A tryptophan on a loop is the most distinctive residue of this site on zinc carboxypeptidase A 1 from Strongyloidea. Around it lie acidic residues, aromatic and aliphatic side chains, and a helical stretch bearing a lysine. The starting design was a helical minibinder of 68 residues. Every structure and every effect on binding described here was predicted by computation, and none was measured.

Target sequence: MLLWLVCTYLSLVTASVDDARLDDNGPFKVFRVVPTTEVQLKKMIAMFETAKGDDADFWHAPSVVNNTVDVMVSPSFTEKFSNFLKEHGYPYQIAIEDLKKNVCSSS

Starting binder sequence: DEFEEAYRAALREFEDPEARRRLRKMRRKYRRLKSKSARRRAAYRLYGFIYALRRNPGKAELLRNFAQ

A model of the two together, with the target as the first chain:
């Protein structure tokens, strides 16, 4: 009786928490970032040159101030990438919250 | 398999020969992968390519991979 209630609770909580707390199993996102200064552009180029495909992937090399840069970001890197953008004053939006859903229309 | 479904749908959506060639290459690479993590990353490379093609129709040869 008690074990059943705990298992039911854990299943419900685990399903919700796992979706909210997923590291490598969470959604990949697409950030749309605009470097508005030469300093911001150079920092983004440095990230493009040093980023591994495991954390962030760039559509094109960032090359021009005020041009949009699309970055595909893994779920485990999303928080660090977002904090980096905020700390350095990049205007950005999350264009795609769940890349798989956007492309496949299932989740 | 979700990768295979997305792959087949992409082949129906994009008729550009270069886009189809790259899709087939991605599928071959995916099929050789054994780990769940590697397969997941290959799936996201496919999704990223599909997204990029939709934003740049007919320009597959102009697109760089999101990941090498």
């Amino acid at each position: 009786m008690l074990l059943w209630l705990v298992c039911t609770y854990l299943s419900l909580v685990t399903a919700s928490v796992d979706d909210a707390r997923l590291d490598d199993n969470g959604p990949f996102k697409v950030f749309r970032v605009v470097p508005t200064t030469e300093v911001q552009l150079k920092k983004m180029i440095a990230m493009f040159e040093t980023a591994k495909g495991d954390d962030a992937d760039f559509w094109h090399a960032p090359s021009v101030v005020n041009n949009t840069v699309d970055v595909m970001v893994s779920p485990s890197f999303t928080e660090k990438f977002s904090n980096f953008l905020k700390e350095h004053g990049y205007p950005y939006q999350i264009a795609i919250e769940d890349l798989k859903k956007n492309v496949c229309s299932s989740s | 398999d979700e990768f295979e479904e997305a792959y087949r749908a992409a082949l129906r959506e994009f008729e550009d020969p270069e886009a189809r060639r790259r899709l087939r290459k991605m599928r071959r690479k995916y099929r050789r992968l054994k780990s769940k993590s590697a397969r997941r990353r290959a799936a996201y490379r496919l999704y990223g390519f599909i997204y990029a093609l939709r934003r740049n129709p007919g320009k597959a040869e102009l697109l760089r991979n999101f990941a090498q």

At the start, the binder met the target mainly through helix 3. Its Y51 and A52, with F66 from helix 4, lay against the tryptophan, target W59. Binder Y44, Y47 and I50 covered a surface running from target F28 to C104, while R40 and R41 reached target D24 and D54. Each step edited the best design so far, called the reference, and was compared with it.

Step 1 made the edit Y7->F in helix 1, where the tyrosine had no lasting contact with the target. Predicted binding was improved, and F7 was carried forward. The phenylalanine also stayed clear of the target, although binder E2 now packed against target K100. Removing the hydroxyl may have adjusted how helix 1 sat, but the contacts did not establish a cause.

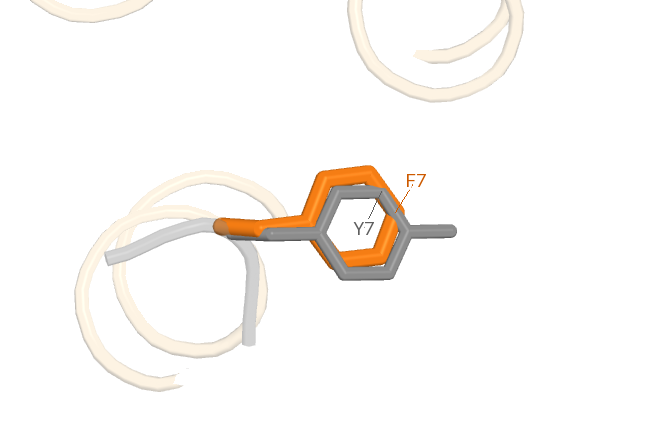
Y7->F is shown with no target residue near enough to draw; in the close-ups, old side chains are gray, new ones orange and target residues blue. The close-ups each come from a single predicted structure, whose polar contacts are dashed; only those that persist from model to model count as bonds in the text.

Step 2 introduced A52->L in helix 3, where the alanine's methyl group rested on target W59. The variant outperformed the reference in silico and replaced it. Leucine retained the contact and probably covered more of the indole ring. This apparently outweighed losses elsewhere: binder Y51 gave up its hydrogen bond to target R32 and its contact with L99, and E2 stopped packing on target K100.

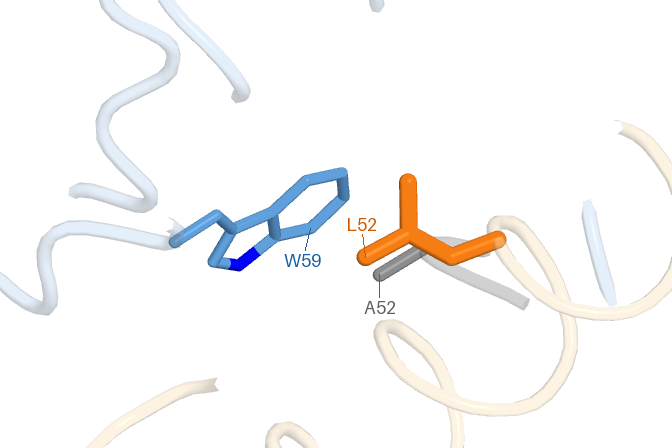
A52->L is shown beside target W59.

In step 3, Y44->W enlarged a helix 3 residue that lay against target F28, M72, L99 and K100. Predicted binding was reduced, so tyrosine stayed. The tryptophan touched only F28 and M72, the pose shifted, and binder R55 came near the like charge of target R32. The double ring seemed a poorer fit for this space.

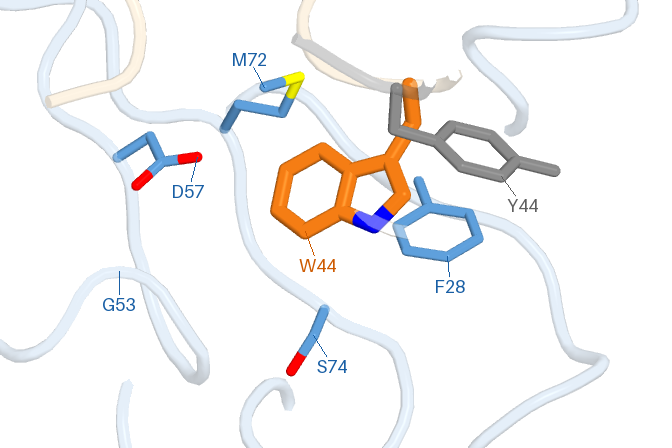
Y44->W is shown with target F28, G53, D57 and M72, the old binder overlaid on the new pose.

Step 4 applied E2->F to the helix 1 glutamate that formed a salt bridge with target K100. This design underperformed in silico and was dropped. Phenylalanine packed against the lysine, while binder R40 lost its packing on target D24. Nonpolar contact with the lysine was probably a poor substitute for pairing with its charge.

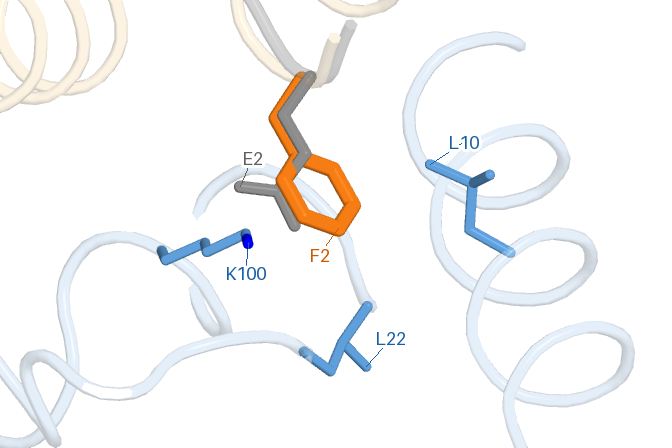
E2->F is shown with target L10, L22 and K100, the old binder overlaid on the new pose.

The edit in step 5 was R40->Q, in helix 3. The arginine had hydrogen-bonded to the backbone of target D23, D24 and G26 and lain against D24, N25 and F28. Predicted binding was essentially unchanged, and the reference stood. Glutamine preserved only the backbone bond to D24, suggesting that the arginine's wider network contributed less than its extent implied.

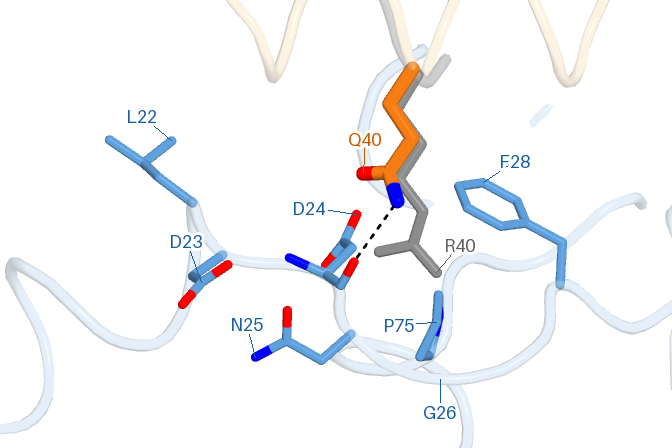
R40->Q is shown with target D23, D24, N25, G26 and F28.

Step 6 made the edit N65->L in helix 4, where the asparagine only grazed target W59. The result was reduced predicted binding, and the edit was discarded. Leucine settled against target D70 in a shifted pose. Binder R41 and R45 gained contacts along target D57 to W59, but Y51 and L52 left W59, and Y47 left target C104. Trading that hydrophobic packing for a leucine beside a carboxylate was probably unfavorable.

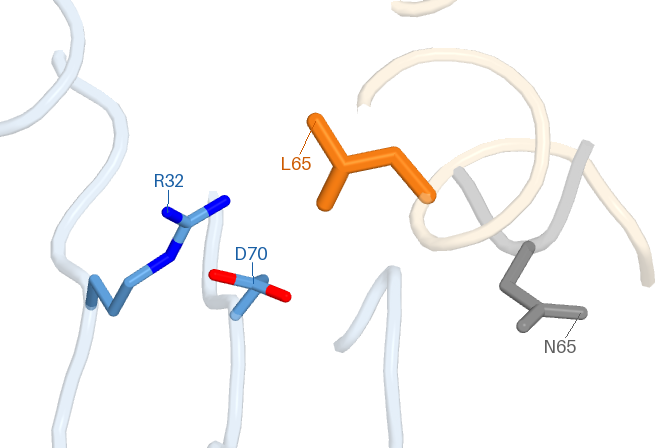
N65->L is shown with target R32 and D70, the old binder overlaid on the new pose.

Step 7 combined R40->T and I50->F in helix 3. The arginine had engaged the target loop around D24, and the isoleucine had rested on target V103. Predicted binding was greatly reduced, and neither edit was kept. The complex could not be placed reliably, so new contacts could not be read. The earlier tolerance of glutamine at position 40 cast some suspicion on the bulky F50, but threonine is shorter and less suited to a helix, and either edit could have been responsible.

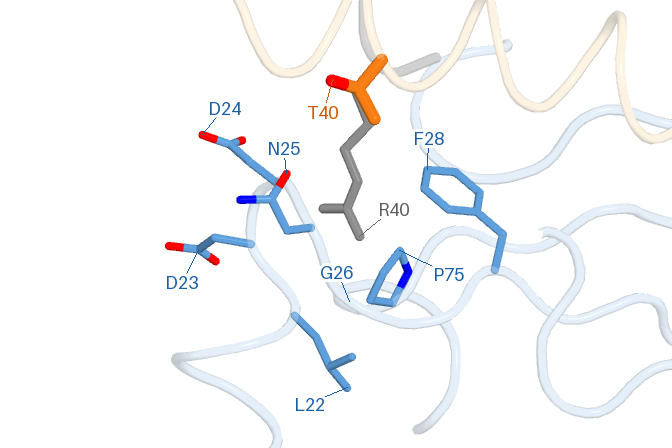
R40->T is shown with target D23, D24, N25, G26 and F28.

In step 8, R54->Y replaced a helix 3 arginine that donated a hydrogen bond to the backbone of target V103. The variant underperformed by a wide margin in silico and was set aside. No trustworthy binding arrangement emerged. A long, flexible, cationic donor suits backbone carbonyls near the end of a helix, and a rigid phenol probably could not take its place.

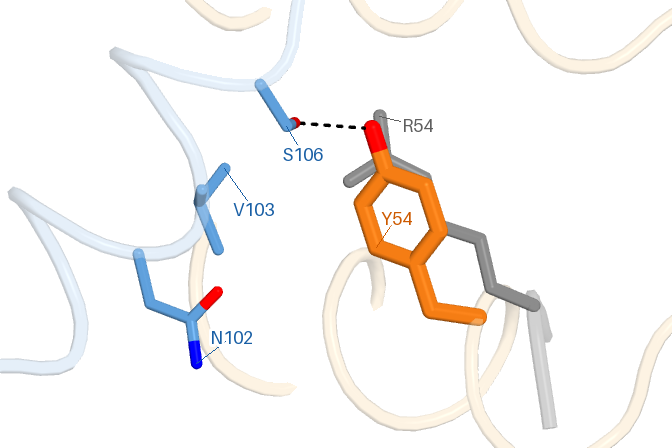
R54->Y is shown with target N102, V103 and S106.

Step 9 tested L52->F at the leucine lying on target W59. Predicted binding was sharply reduced, and leucine was retained. The phenylalanine touched target H60 instead of W59, and binder R55 approached target R32. The ring apparently could not occupy the space that had accepted both alanine and leucine.

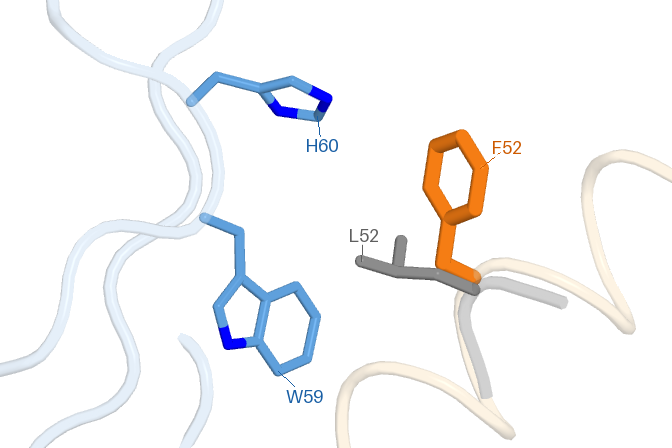
L52->F is shown with target W59 and H60.

Step 10 paired R22->L in helix 2 with S37->A in helix 3; neither original residue held a stable contact with the target. Together they improved predicted binding and entered the reference. The new residues were also outside the interface, and the only contact gained, binder R55 near target R32, did not explain the result. Alanine favors helices more than serine does, so a steadier fold was plausible, but the two edits were not separated.

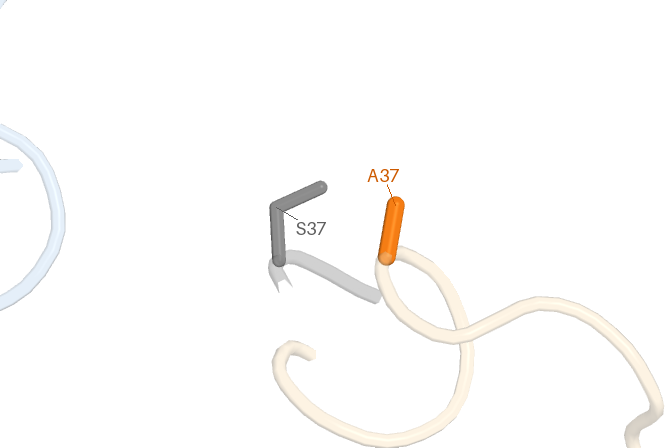
S37->A is shown with no target residue close enough to draw.

Step 11, F7->Y, restored the starting residue at a helix 1 position that was not touching the target. Predicted binding was about the same, and F7 remained. Tyrosine formed no persistent contact either, and binder R55 moved away from target R32. The earlier advantage of phenylalanine thus seemed to depend on the surrounding sequence.

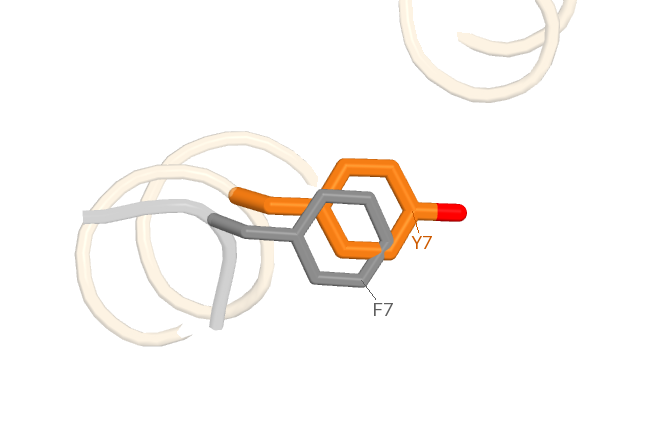
F7->Y is shown with no target residue within drawing range.

Step 12 changed neighboring tyrosines on helix 3 through Y47->L and Y51->F. Y47 had spanned target L99, K100, V103 and C104, and Y51 had lain on target W59 and I96. The pair strongly underperformed in silico and was rejected. In a displaced pose, L47 lost C104 and gained target L10, while F51 added target N102 to its former partners. The ring at 47, either hydroxyl or some combination may have helped seat the helix; this step could not distinguish them.

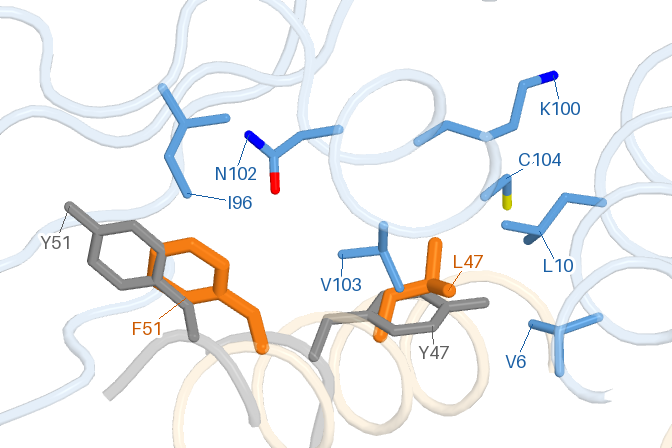
Y47->L and Y51->F are shown with target L10, I96, K100, N102, V103 and C104.

Step 13 made the edit R55->Q in helix 3, where the arginine sat close to target R32, another positive charge. Predicted binding was improved, and this became the reference. Glutamine had no regular partner on the target. The gain most likely came from relieving repulsion while keeping a polar, helix-compatible side chain.

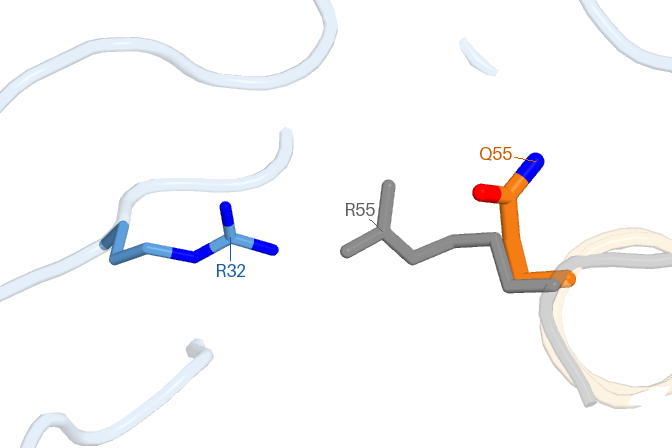
R55->Q is shown beside target R32.

Step 14 joined L52->I in helix 3 to N65->S in helix 4. The leucine had packed against target W59, whereas the asparagine by now had no lasting contact. Predicted binding was heavily reduced, so both edits were dropped. Isoleucine still touched W59, and serine made no consistent contact, which left the loss unexplained. Both residues favor helices only modestly, and isoleucine's branching near the backbone could have altered the fit, but neither edit was tested alone.

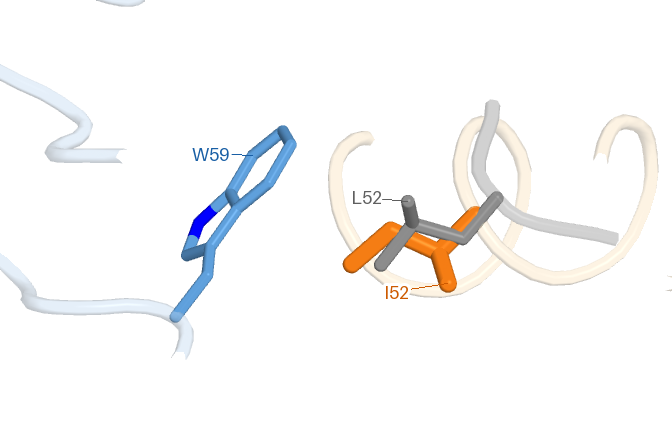
L52->I is shown beside target W59.

In step 15, R54->L was applied to the arginine that both hydrogen-bonded to the backbone of target V103 and packed on that residue. The design markedly underperformed in silico, and arginine stayed. Leucine did not engage the target, and the pose moved, with binder Y47 losing target C104 and Y51 reaching target N102. Taken with the tyrosine variant, this suggested that the arginine's reach and hydrogen bonding anchored this end of helix 3.

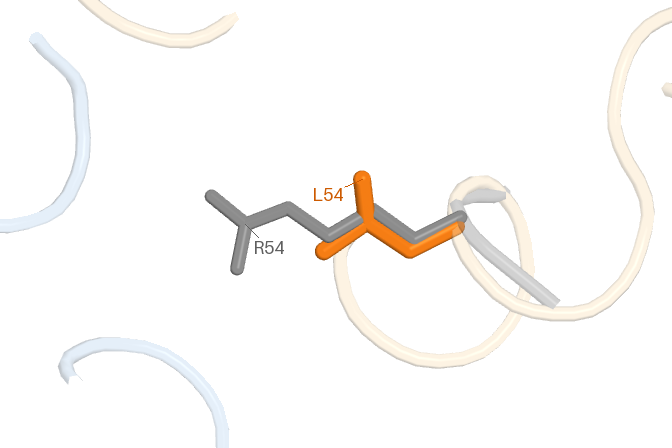
R54->L is shown with the old binder overlaid on the new pose and no target residue near enough to draw.

Step 16 introduced L62->R at a helix 4 position without a sustained target contact. Predicted binding was effectively unchanged, and the edit was not adopted. The arginine found no partner either, so the position appeared able to accept a charge without gaining from it.

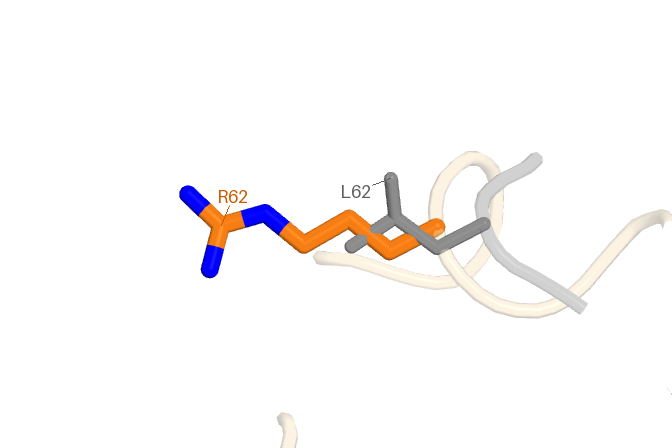
L62->R is shown with no target residue close enough to draw.

Step 17 combined K25->A in helix 2 with A43->L in helix 3, both at residues with no enduring target contact. The variant outperformed the reference in silico, and both edits were kept. Neither new side chain joined the interface, but binder R41 gained a salt bridge with target D57, and R45 packed against the same aspartate. Altered packing within the binder may have positioned these arginines better, though neither edit could be credited alone.

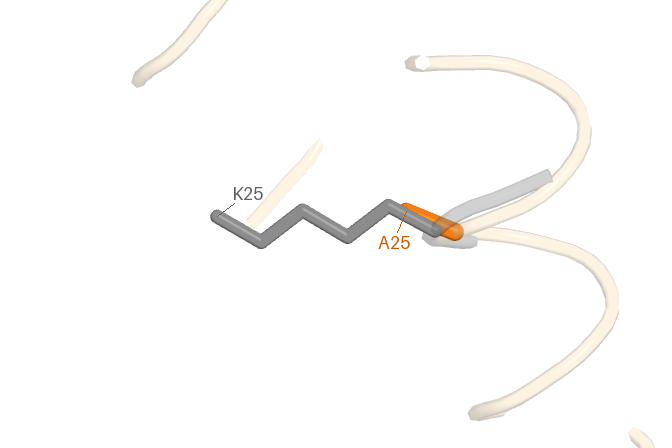
K25->A is shown with no target residue within drawing range.

Step 18 applied Y44->W to the updated reference, in which the tyrosine touched target F28, M72 and K100. Predicted binding was reduced, and Y44 was retained. This time tryptophan kept those partners and added target L99, while binder R41 switched its salt bridge from target D57 to D54. Since tryptophan had lost ground with both narrower and broader contacts, its bulk or the missing hydroxyl was a likelier cause than any particular lost contact.

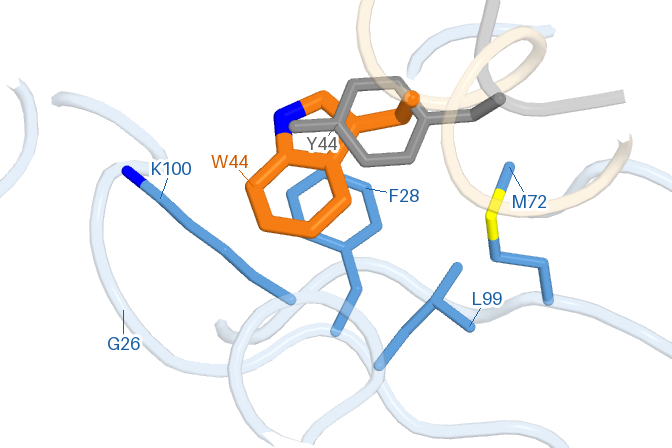
Y44->W is shown with target G26, F28, M72, L99 and K100.

Step 19 made the edit G48->K in helix 3, where glycine only brushed target W59 and L99. Predicted binding was severely reduced, and the reference was left as it was. Lysine formed a salt bridge with target D57 and packed on W59. However, binder R41 lost its own bridge to D57 and its contact with target G53, and R40 left target F28. The long side chain probably crowded a close approach between the proteins and competed with R41 for the aspartate.

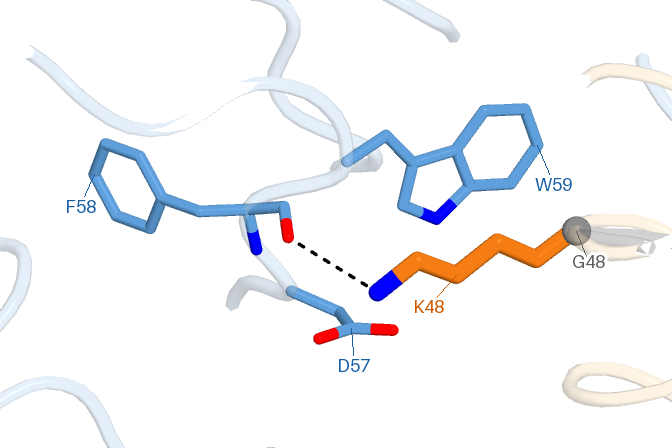
G48->K is shown with target D57, F58 and W59, the old binder overlaid on the new pose.

The best design overall was that of step 17, carrying Y7->F, R22->L, K25->A, S37->A, A43->L, A52->L and R55->Q. It far outperformed the starting design in silico, and its interface was predicted with confidence.

Final binder sequence: DEFEEAFRAALREFEDPEARRLLRAMRRKYRRLKSKAARRRALYRLYGFIYLLRQNPGKAELLRNFAQ

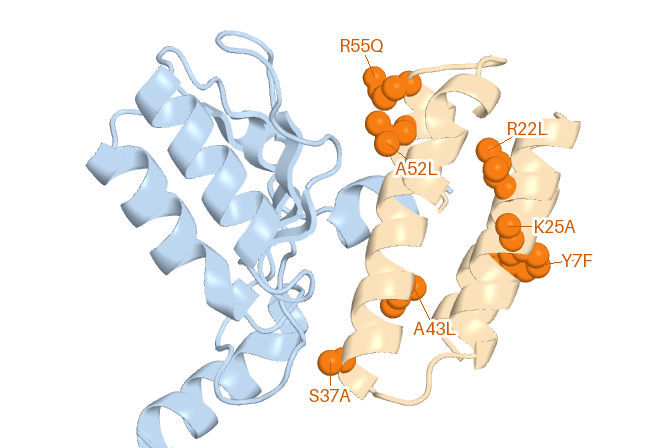
The final complex is shown with the target pale blue, the binder pale orange and side chains that differ from the start as orange spheres.

Against this target, the predictions favored a hydrophobic face on binder helix 3, flanked by charged contacts. Target W59 was best met by leucine at 52, alongside Y51 and F66, with glycine at 48 leaving room. Tyrosine at 44 suited target F28, M72 and K100. Y47 and I50 covered the target helix around V103, although they, like Y51, were changed only in paired edits. At the edges, the predictions favored arginine at 54 for the backbone of target V103, glutamate at 2 for target K100, and neutral glutamine at 55 near target R32. Binder R41 and R45 paired with target D57 but were never edited, and position 40 accepted arginine or glutamine at the backbone of target D24. Several gains came from residues outside the interface, for reasons that remained uncertain.

The predictions disfavored larger rings at binder positions 44 and 52, lysine at 48, leucine at 65, a positive charge facing target R32, and hydrophobic replacements for E2 or R54. New contacts generally did not pay when they displaced existing ones or moved the binder from its seat.